# Reshaping a minibinder against Na(+)-translocating NADH-quinone reductase subunit B

The target is a protein annotated as Na(+)-translocating NADH-quinone reductase subunit B, and the sequence used here may be just one domain of it.

Target sequence: MELKELKQFVANHDNFEIRVITHSGSRFYQVELEDVEGERHMLTQRHKPMLFRSLDDVYLELKRAGIHRAYLVQHVPQDEVIGRDAHYSEPLTSRMPLVF

Starting minibinder, 78 residues: MNYKEAKKNVIKDIKKIKKTTDPKKLKIILESFIWMIEDQIKLVEKILKEENKKNFRKFLKEQRKVLKELLKAVKALN

Predicted structure:
């Protein structure tokens, strides 16, 4: 979903979830929208994923779009779930609420 | 909003990854968690300067506890 479309989507839909995602070791965030069908749409600009250097920057864009809540998530590298021993470890996917 | 439950889930995840993850990968994961929590605390502190939201003060208290546990876990790797 392009950034320019986000505000209109929020105004026209009641049920969606905003996920603020960081990958382990990256030091940036991406924003993902999950709709009522469970489909996930990355927030993009010029057809590329938007990268945010801080939660303050994320907050400004989400607030501008009329979004006041999200979940903060860390994605752990998927190679940790490959193999028998890695398969027994649960990925770190704790969801921390963000309200602004 | 259930900030205490979110904190409990984070602490539980930390205990699990300590048991199951290579120490070098564990350090990266924990340092990324610390980065996220510090950034979240900064944001909420900024919001509280502009708006008096009592539930956000409780949130900060819980997140500082999470940060303390993460710092303790990283220190134990060294």
């Amino acid at each position: 979903m392009e950034l320019k479309e986000l505000k209109q989507f929020v105004a026209n839909h009641d049920n969606f979830e905003i996920r603020v995602i960081t990958h382990s070791g990256s030091r940036f965030y991406q924003v993902e929208l999950e709709d009522v069908e469970g489909e996930r749409h990355m927030l993009t600009q010029r057809h590329k994923p938007m990268l945010f250097r801080s939660l303050d920057d994320v907050y400004l864009e989400l607030k501008r779009a009329g979004i006041h809540r999200a979940y903060l998530v860390q994605h752990v590298p998927q190679d940790e779930v490959i193999g028998r021993d890695a398969h027994y470890s649960e990925p770190l996917t704790s969801r921390m609420p963000l309200v602004f | 909003m259930n900030y205490k439950e979110a904190k409990k889930n984070v602490i539980k995840d930390i205990k699990k990854i300590k048991k199951t993850t290579d120490p070098k990968k564990l350090k990266i994961i924990l340092e990324s968690f610390i980065w996220m929590i510090e950034d979240q605390i900064k944001l909420v502190e900024k919001i509280l300067k502009e708006e008096n939201k009592k539930n956000f003060r409780k949130f900060l208290k819980e997140q500082r506890k999470v940060l303390k546990e993460l710092l303790k876990a990283v220190k134990a790797l060294n």

The target's site combines strand residues Thr22, Leu72 and Gln74, a loop from Ser24 to Tyr29, a helix carrying Leu55, Asp56 and Tyr59, and a tail from Leu92 to Phe100. The binder has three helices, and each mutant is compared with the best design so far, called the parent. All structures and outcomes here are computed predictions, and none comes from an experiment.

## p.Ile29Val/p.Trp35Tyr

What comes of shrinking two side chains on the binder's second helix? The modelled interaction gets weaker. Val29 keeps isoleucine's contact with target Val76. Trp35 lies against target Thr22, Arg27, Phe28 and Tyr29, whereas tyrosine loses Thr22 and Phe28 while adding a hydrogen bond to the Arg53 backbone. The smaller ring's reduced coverage is a plausible cause.

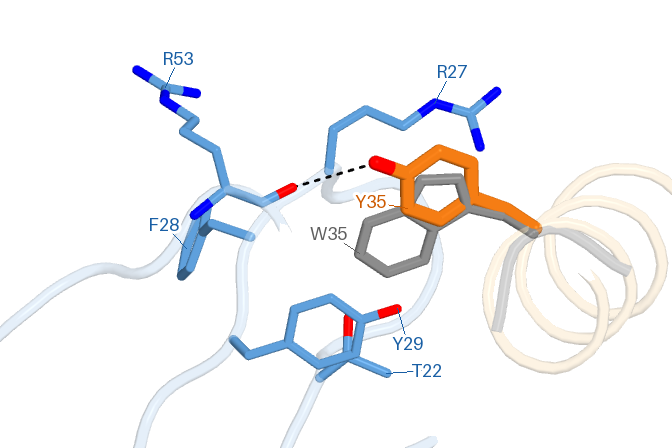
Binder p.Trp35Tyr, old side chain in gray and new in orange, with target Thr22, Arg27, Phe28, Tyr29 and Arg53 in blue. Here and below, any dashes link polar atoms that lie close in one sampled model; a bond that most other predictions lack is treated as absent in the text.

## p.Met36Glu/p.Lys46His

How do glutamate and histidine fare on the same helix? They bring a large predicted loss. In the parent, Met36 nestles against target Thr22, Leu72 and Gln74, and Lys46 forms a salt bridge with target Asp56. The mutant cannot be placed reliably, so its contacts are unknown, but burying a charge and giving up an ion pair could both hurt.

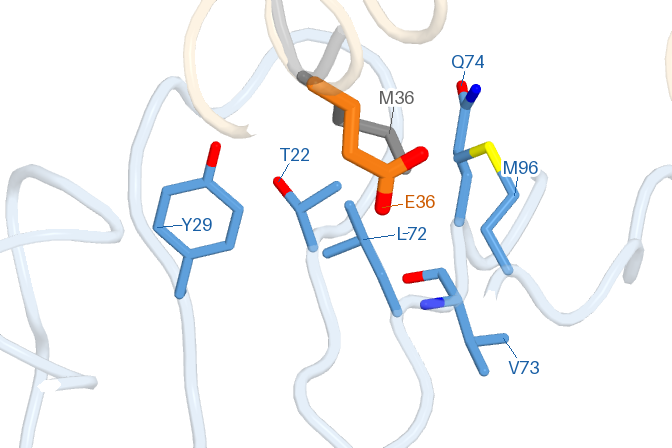
Binder p.Met36Glu, overlaid on the parent's pose, near target Thr22, Leu72 and Gln74.

## p.Gln40His/p.Gln63Leu

What if two binder glutamines are replaced? The modelled interaction gets stronger, and this becomes the parent. His40 retains glutamine's contacts with target Leu55 and Leu98, drops a hydrogen bond to the Pro97 backbone and reaches Leu72. On the third helix, position 63 only grazes target Met96 either way, so the ring's fit seems the likelier contributor.

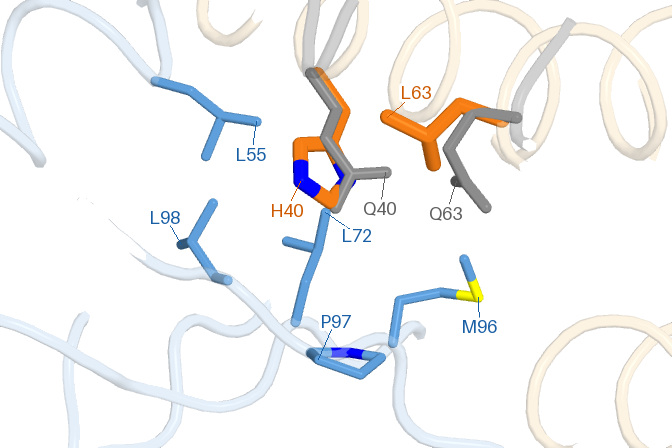
Binder p.Gln40His/p.Gln63Leu with target Leu55, Leu72, Met96 and Leu98.

## p.Asn9Glu/p.Met36Phe/p.Asp39Glu

Do three larger side chains suit the site? The result is a large predicted loss. Phe36 lacks methionine's contact with target Gln74. Glu39 still bonds to the target's Leu55 backbone, but loses aspartate's hydrogen bond to Tyr29 and contact with Ser54, suggesting that length matters even at equal charge. On the first helix, position 9 remains peripheral.

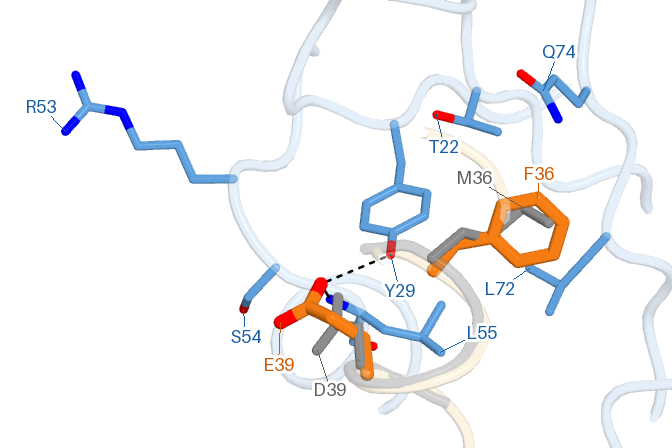
Binder p.Met36Phe/p.Asp39Glu with target Thr22, Tyr29, Leu55, Leu72 and Gln74.

## p.Ile29Arg/p.Glu31Lys

What does extra positive charge on the second helix do? It makes the modelled interaction much weaker. Arg29 hardly reaches target Val76, which isoleucine rests against, and Lys31 loses glutamate's faint contact with target Arg27. Poorer nonpolar packing and less favorable electrostatics may both contribute.

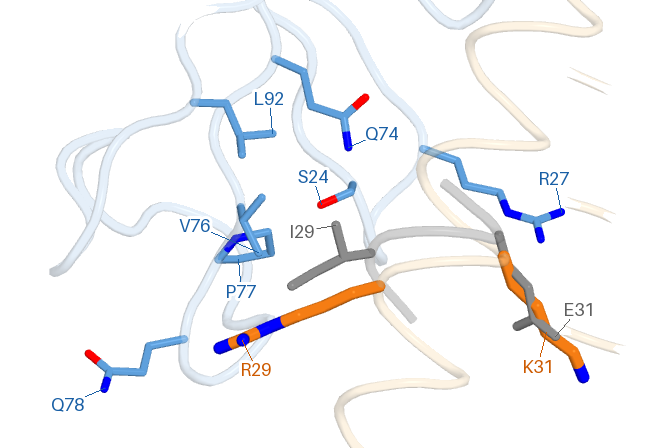
Binder p.Ile29Arg/p.Glu31Lys near target Arg27 and Val76.

## p.Lys25Arg/p.Glu51Thr/p.Leu63Ala

Do three scattered changes shift the balance? The prediction is essentially unchanged, so the parent stays. Arg25 turns a glancing contact with target Asp79 into a salt bridge. However, Thr51, in a binder loop, gives up glutamate's bonds to target Tyr59 and Lys63, and binder Ala63 no longer brushes target Met96. These effects may cancel.

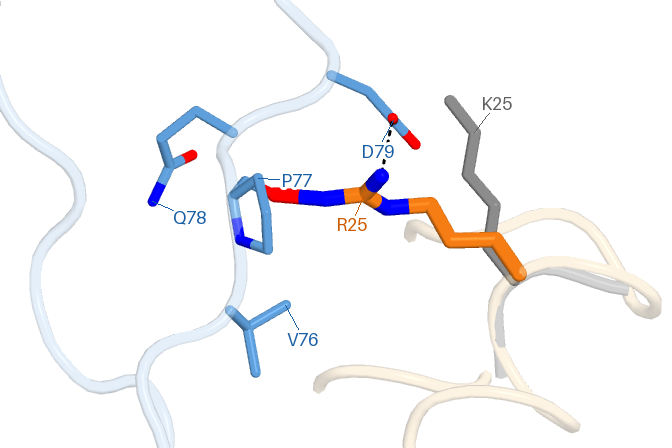
Binder p.Lys25Arg beside target Val76 through Asp79.

## p.Leu43Asp/p.Phe59Ile

What happens when a leucine becomes acidic and a phenylalanine shrinks? A large predicted loss follows. Binder Leu43 sits against target Leu55 and Tyr59, while aspartate keeps only Tyr59 and lands near target Asp56, where like charges probably repel. On the third helix, Ile59 also loses a light touch on target Val99.

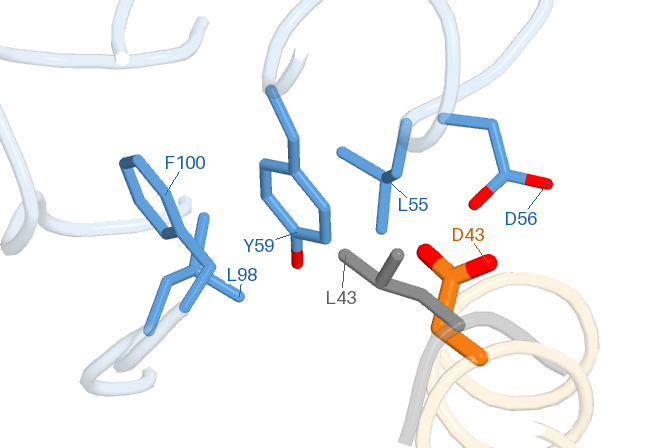
Binder p.Leu43Asp with target Leu55, Asp56 and Tyr59.

## p.Lys7Ala/p.Asp22Ser/p.Phe33Tyr

How about removing two charges and adding a hydroxyl to a ring? This gives a predicted gain, and all three changes carry forward. Phe33 on the second helix contacts target Leu92, whereas Tyr33 meets Gln74 and Thr93, polar neighbors that may suit its hydroxyl. Binder Ile17 takes up the Leu92 contact. Ala7 only skims target Met96 and Ser22 makes no lasting contact, though neither can be denied a share of the gain.

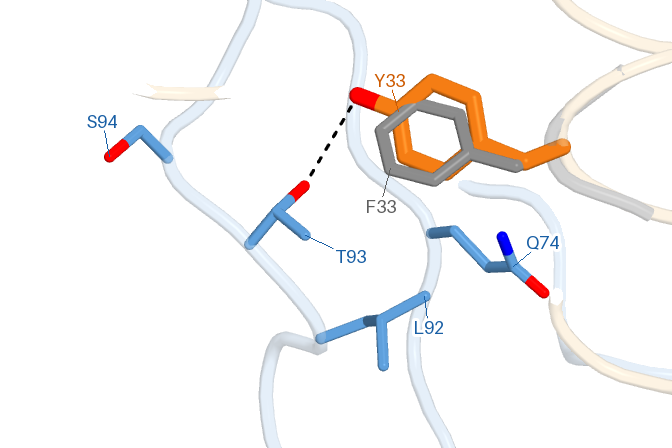
Binder p.Phe33Tyr with target Gln74, Leu92 and Thr93.

## p.Trp35Asp/p.Lys46Asn

Can small polar residues stand in for tryptophan and lysine? The modelled interaction gets far weaker. Asp35 forms a salt bridge with target Arg27 but forfeits tryptophan's broad packing, while Asn46 reduces the salt bridge with target Asp56 to a hydrogen bond. The new ion pair apparently cannot repay those losses.

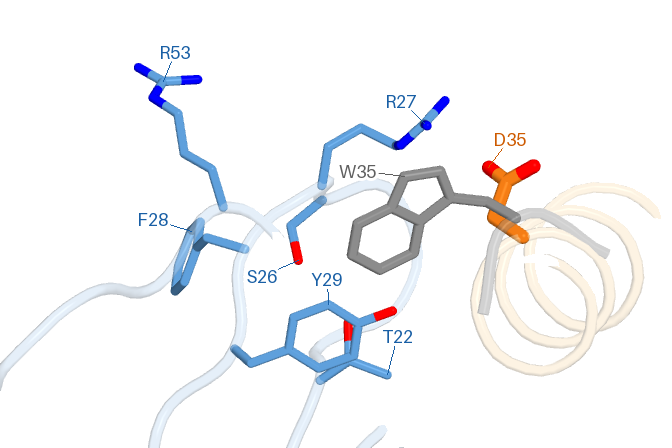
Binder p.Trp35Asp with target Thr22, Arg27, Phe28 and Tyr29.

## p.Val10Met/p.Leu63Gln

What follows from lengthening position 10 and restoring glutamine at 63? The modelled interaction strengthens, making this the new parent. Met10 on the first helix contacts target Met96, where valine meets Ser94, and Gln63 settles against Met96 more fully than leucine. Enclosing that methionine from two helices may explain the gain. Binder His40 also adds packing and a backbone hydrogen bond with target Val99.

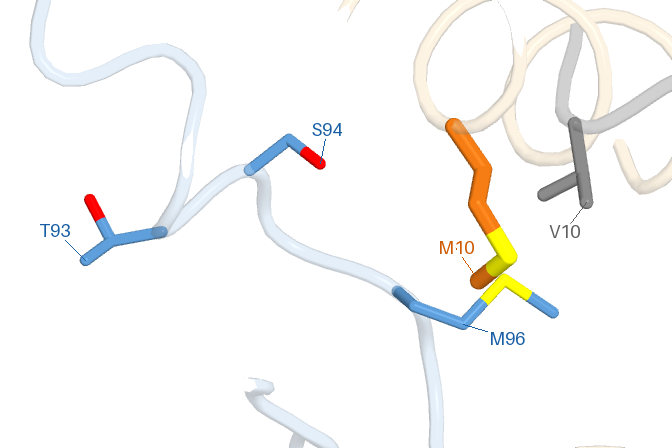
Binder p.Val10Met with target Thr93, Ser94 and Met96.

## p.Lys16Thr/p.His40Leu

Does leucine at 40, paired with threonine at 16, suit the target's own leucines? The outcome is a predicted loss. Leu40 keeps target Leu55, Leu72 and Leu98 but loses Val99, and its side chain cannot hydrogen bond. Thr16 merely brushes target Leu92, so position 40 looks the likelier cause.

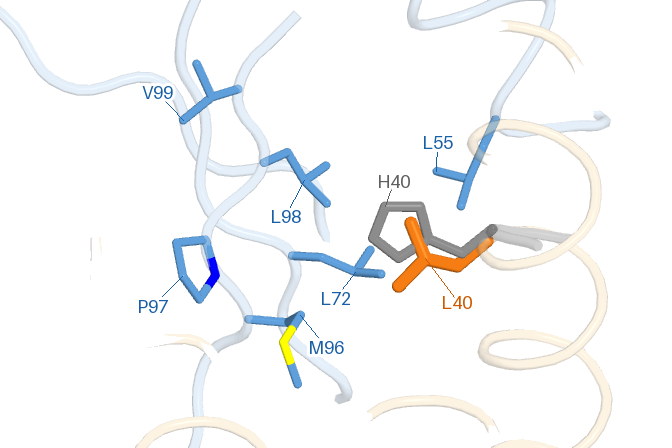
Binder p.His40Leu with target Leu55, Leu72, Leu98 and Val99.

## p.His40Phe/p.Gln63Tyr

What about larger aromatic residues at 40 and 63? The modelled interaction weakens. Phe40 touches the same three target leucines plus Met96, but misses Val99 and its backbone hydrogen bond. Tyr63 stays against target Met96. A ring alone seems insufficient to replace histidine.

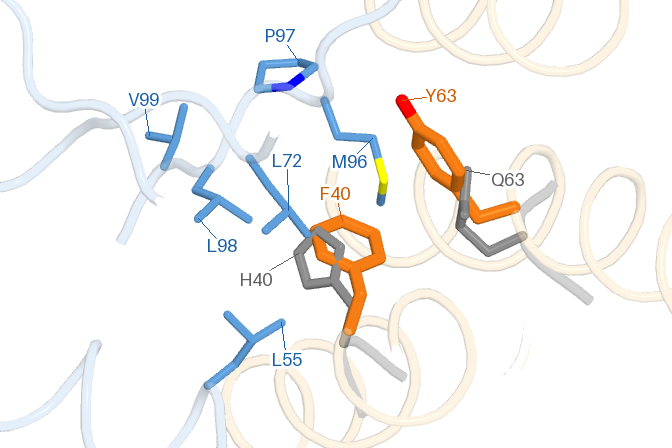
Binder p.His40Phe/p.Gln63Tyr with target Leu55, Leu72, Met96 and Val99.

## p.Trp35Val/p.His40Ile

Can branched side chains take over from two rings? The predicted loss is large. Val35 holds none of tryptophan's contacts, and Ile40 keeps target Leu55 and Leu72 while losing Leu98 and Val99. Both probably lack the necessary reach, and branching close to the backbone is also less favorable in a helix.

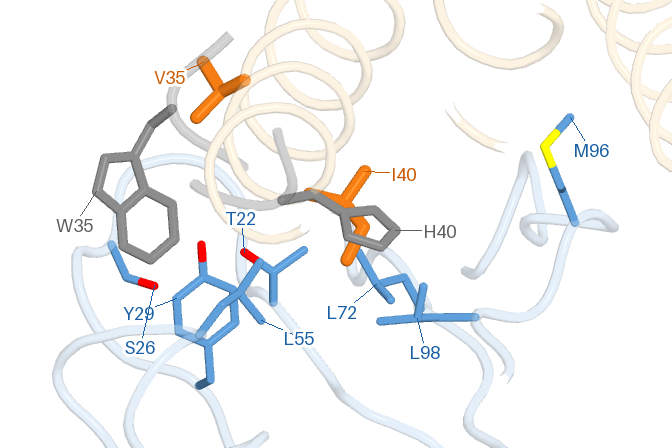
Binder p.Trp35Val/p.His40Ile with target Thr22, Tyr29, Leu55, Leu72 and Leu98.

## p.Asn9Gln/p.Lys16Asp

Do a longer amide and a charge reversal on the first helix matter? The modelled interaction holds about level, and the parent is retained. Asn9 only grazes target Ser94, while Lys16 and both replacements have no stable partner, which probably explains the tolerance.

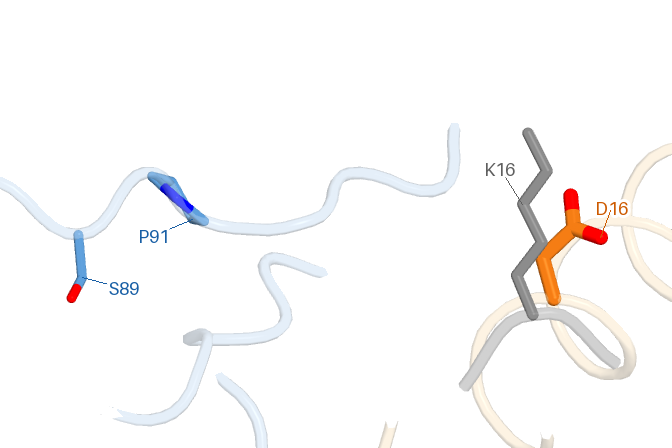
Binder p.Lys16Asp with target Ser89 and Pro91.

## p.Ile29Trp/p.Ser32Gln/p.Phe59His

What do new hydrogen-bonding groups bring? The modelled interaction becomes much weaker. Trp29 keeps target Val76 and bonds to Gln74. Gln32 trades serine's bond to the target's Gly25 backbone for bonds to Thr22, Gln74 and the His23 backbone. Yet binder Trp35 loses target Thr22, and His59 gives up phenylalanine's packing against target Met96 and Val99. The added bulk may disturb the fit more than the new bonds help.

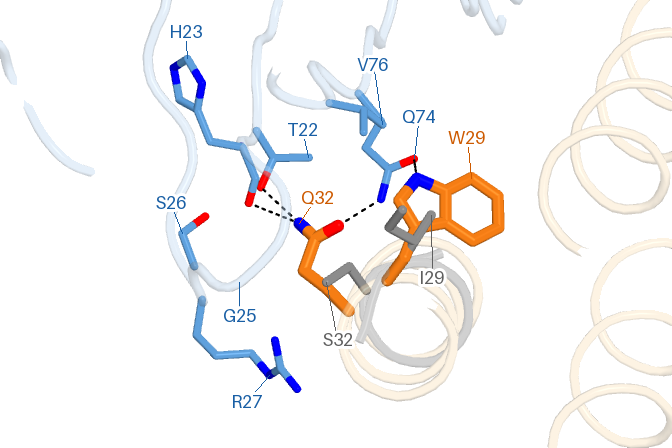
Binder p.Ile29Trp/p.Ser32Gln with target Thr22, His23, Gly25, Gln74 and Val76.

## p.Tyr3Arg/p.Lys53Arg

How do two arginines fare near the target's tail? They produce a predicted loss. Tyr3 on the first helix rests on target Val99, which Arg3 scarcely touches, and binder His40 and Val44 lose Val99 too. Loop position 53 skims target Phe100 either way, pointing to a looser hold around Val99 as the likely cause.

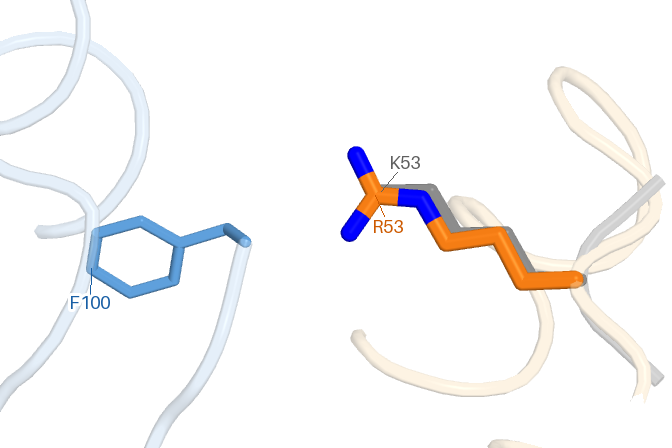
Binder p.Lys53Arg beside target Phe100.

## What this target wants from a binder

The best design is the p.Val10Met/p.Leu63Gln mutant, a large predicted gain over the start, with a confidently modelled interface. Because position 63 returns to glutamine, its net changes are p.Lys7Ala/p.Val10Met/p.Asp22Ser/p.Phe33Tyr/p.Gln40His.

Final sequence: MNYKEAAKNMIKDIKKIKKTTSPKKLKIILESYIWMIEDHIKLVEKILKEENKKNFRKFLKEQRKVLKELLKAVKALN

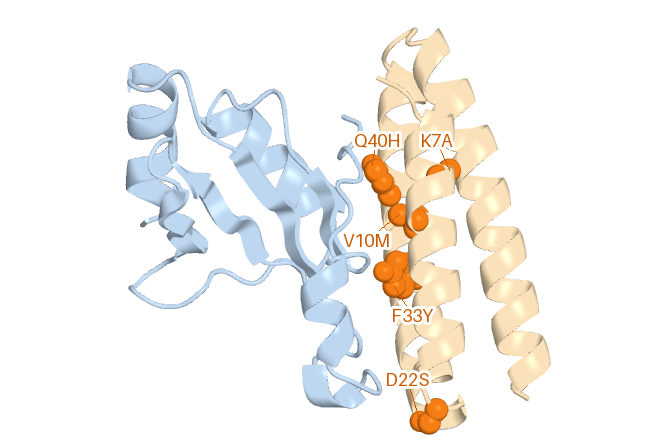
The final complex, with the target in pale blue, the binder in pale orange and side chains that differ from the start as orange spheres.

Every mutant combines changes, so preferences at single positions are inferences. The predictions favor an interface carried by the binder's second helix: broad Trp35 against the target's loop around Arg27, flexible Met36 by target Leu72, and short Asp39 bonding to target Tyr29 and the Leu55 backbone. At 40 they favor histidine, which can both pack and hydrogen bond.

Around that center, they favor nonpolar Ile29 and Leu43, small Ser32, Tyr33 by target Gln74, and positive Lys46 opposite target Asp56. Binder Tyr3, Met10, Phe59 and Gln63 cover Met96 and Val99 in the target's tail.

They disfavor shrinking Trp35, lengthening Asp39, making position 40 purely nonpolar, and putting charges at packing positions 3, 29, 36 or 43. Extra hydrogen bonds and salt bridges bring no predicted gain here when they come at the expense of the central packing.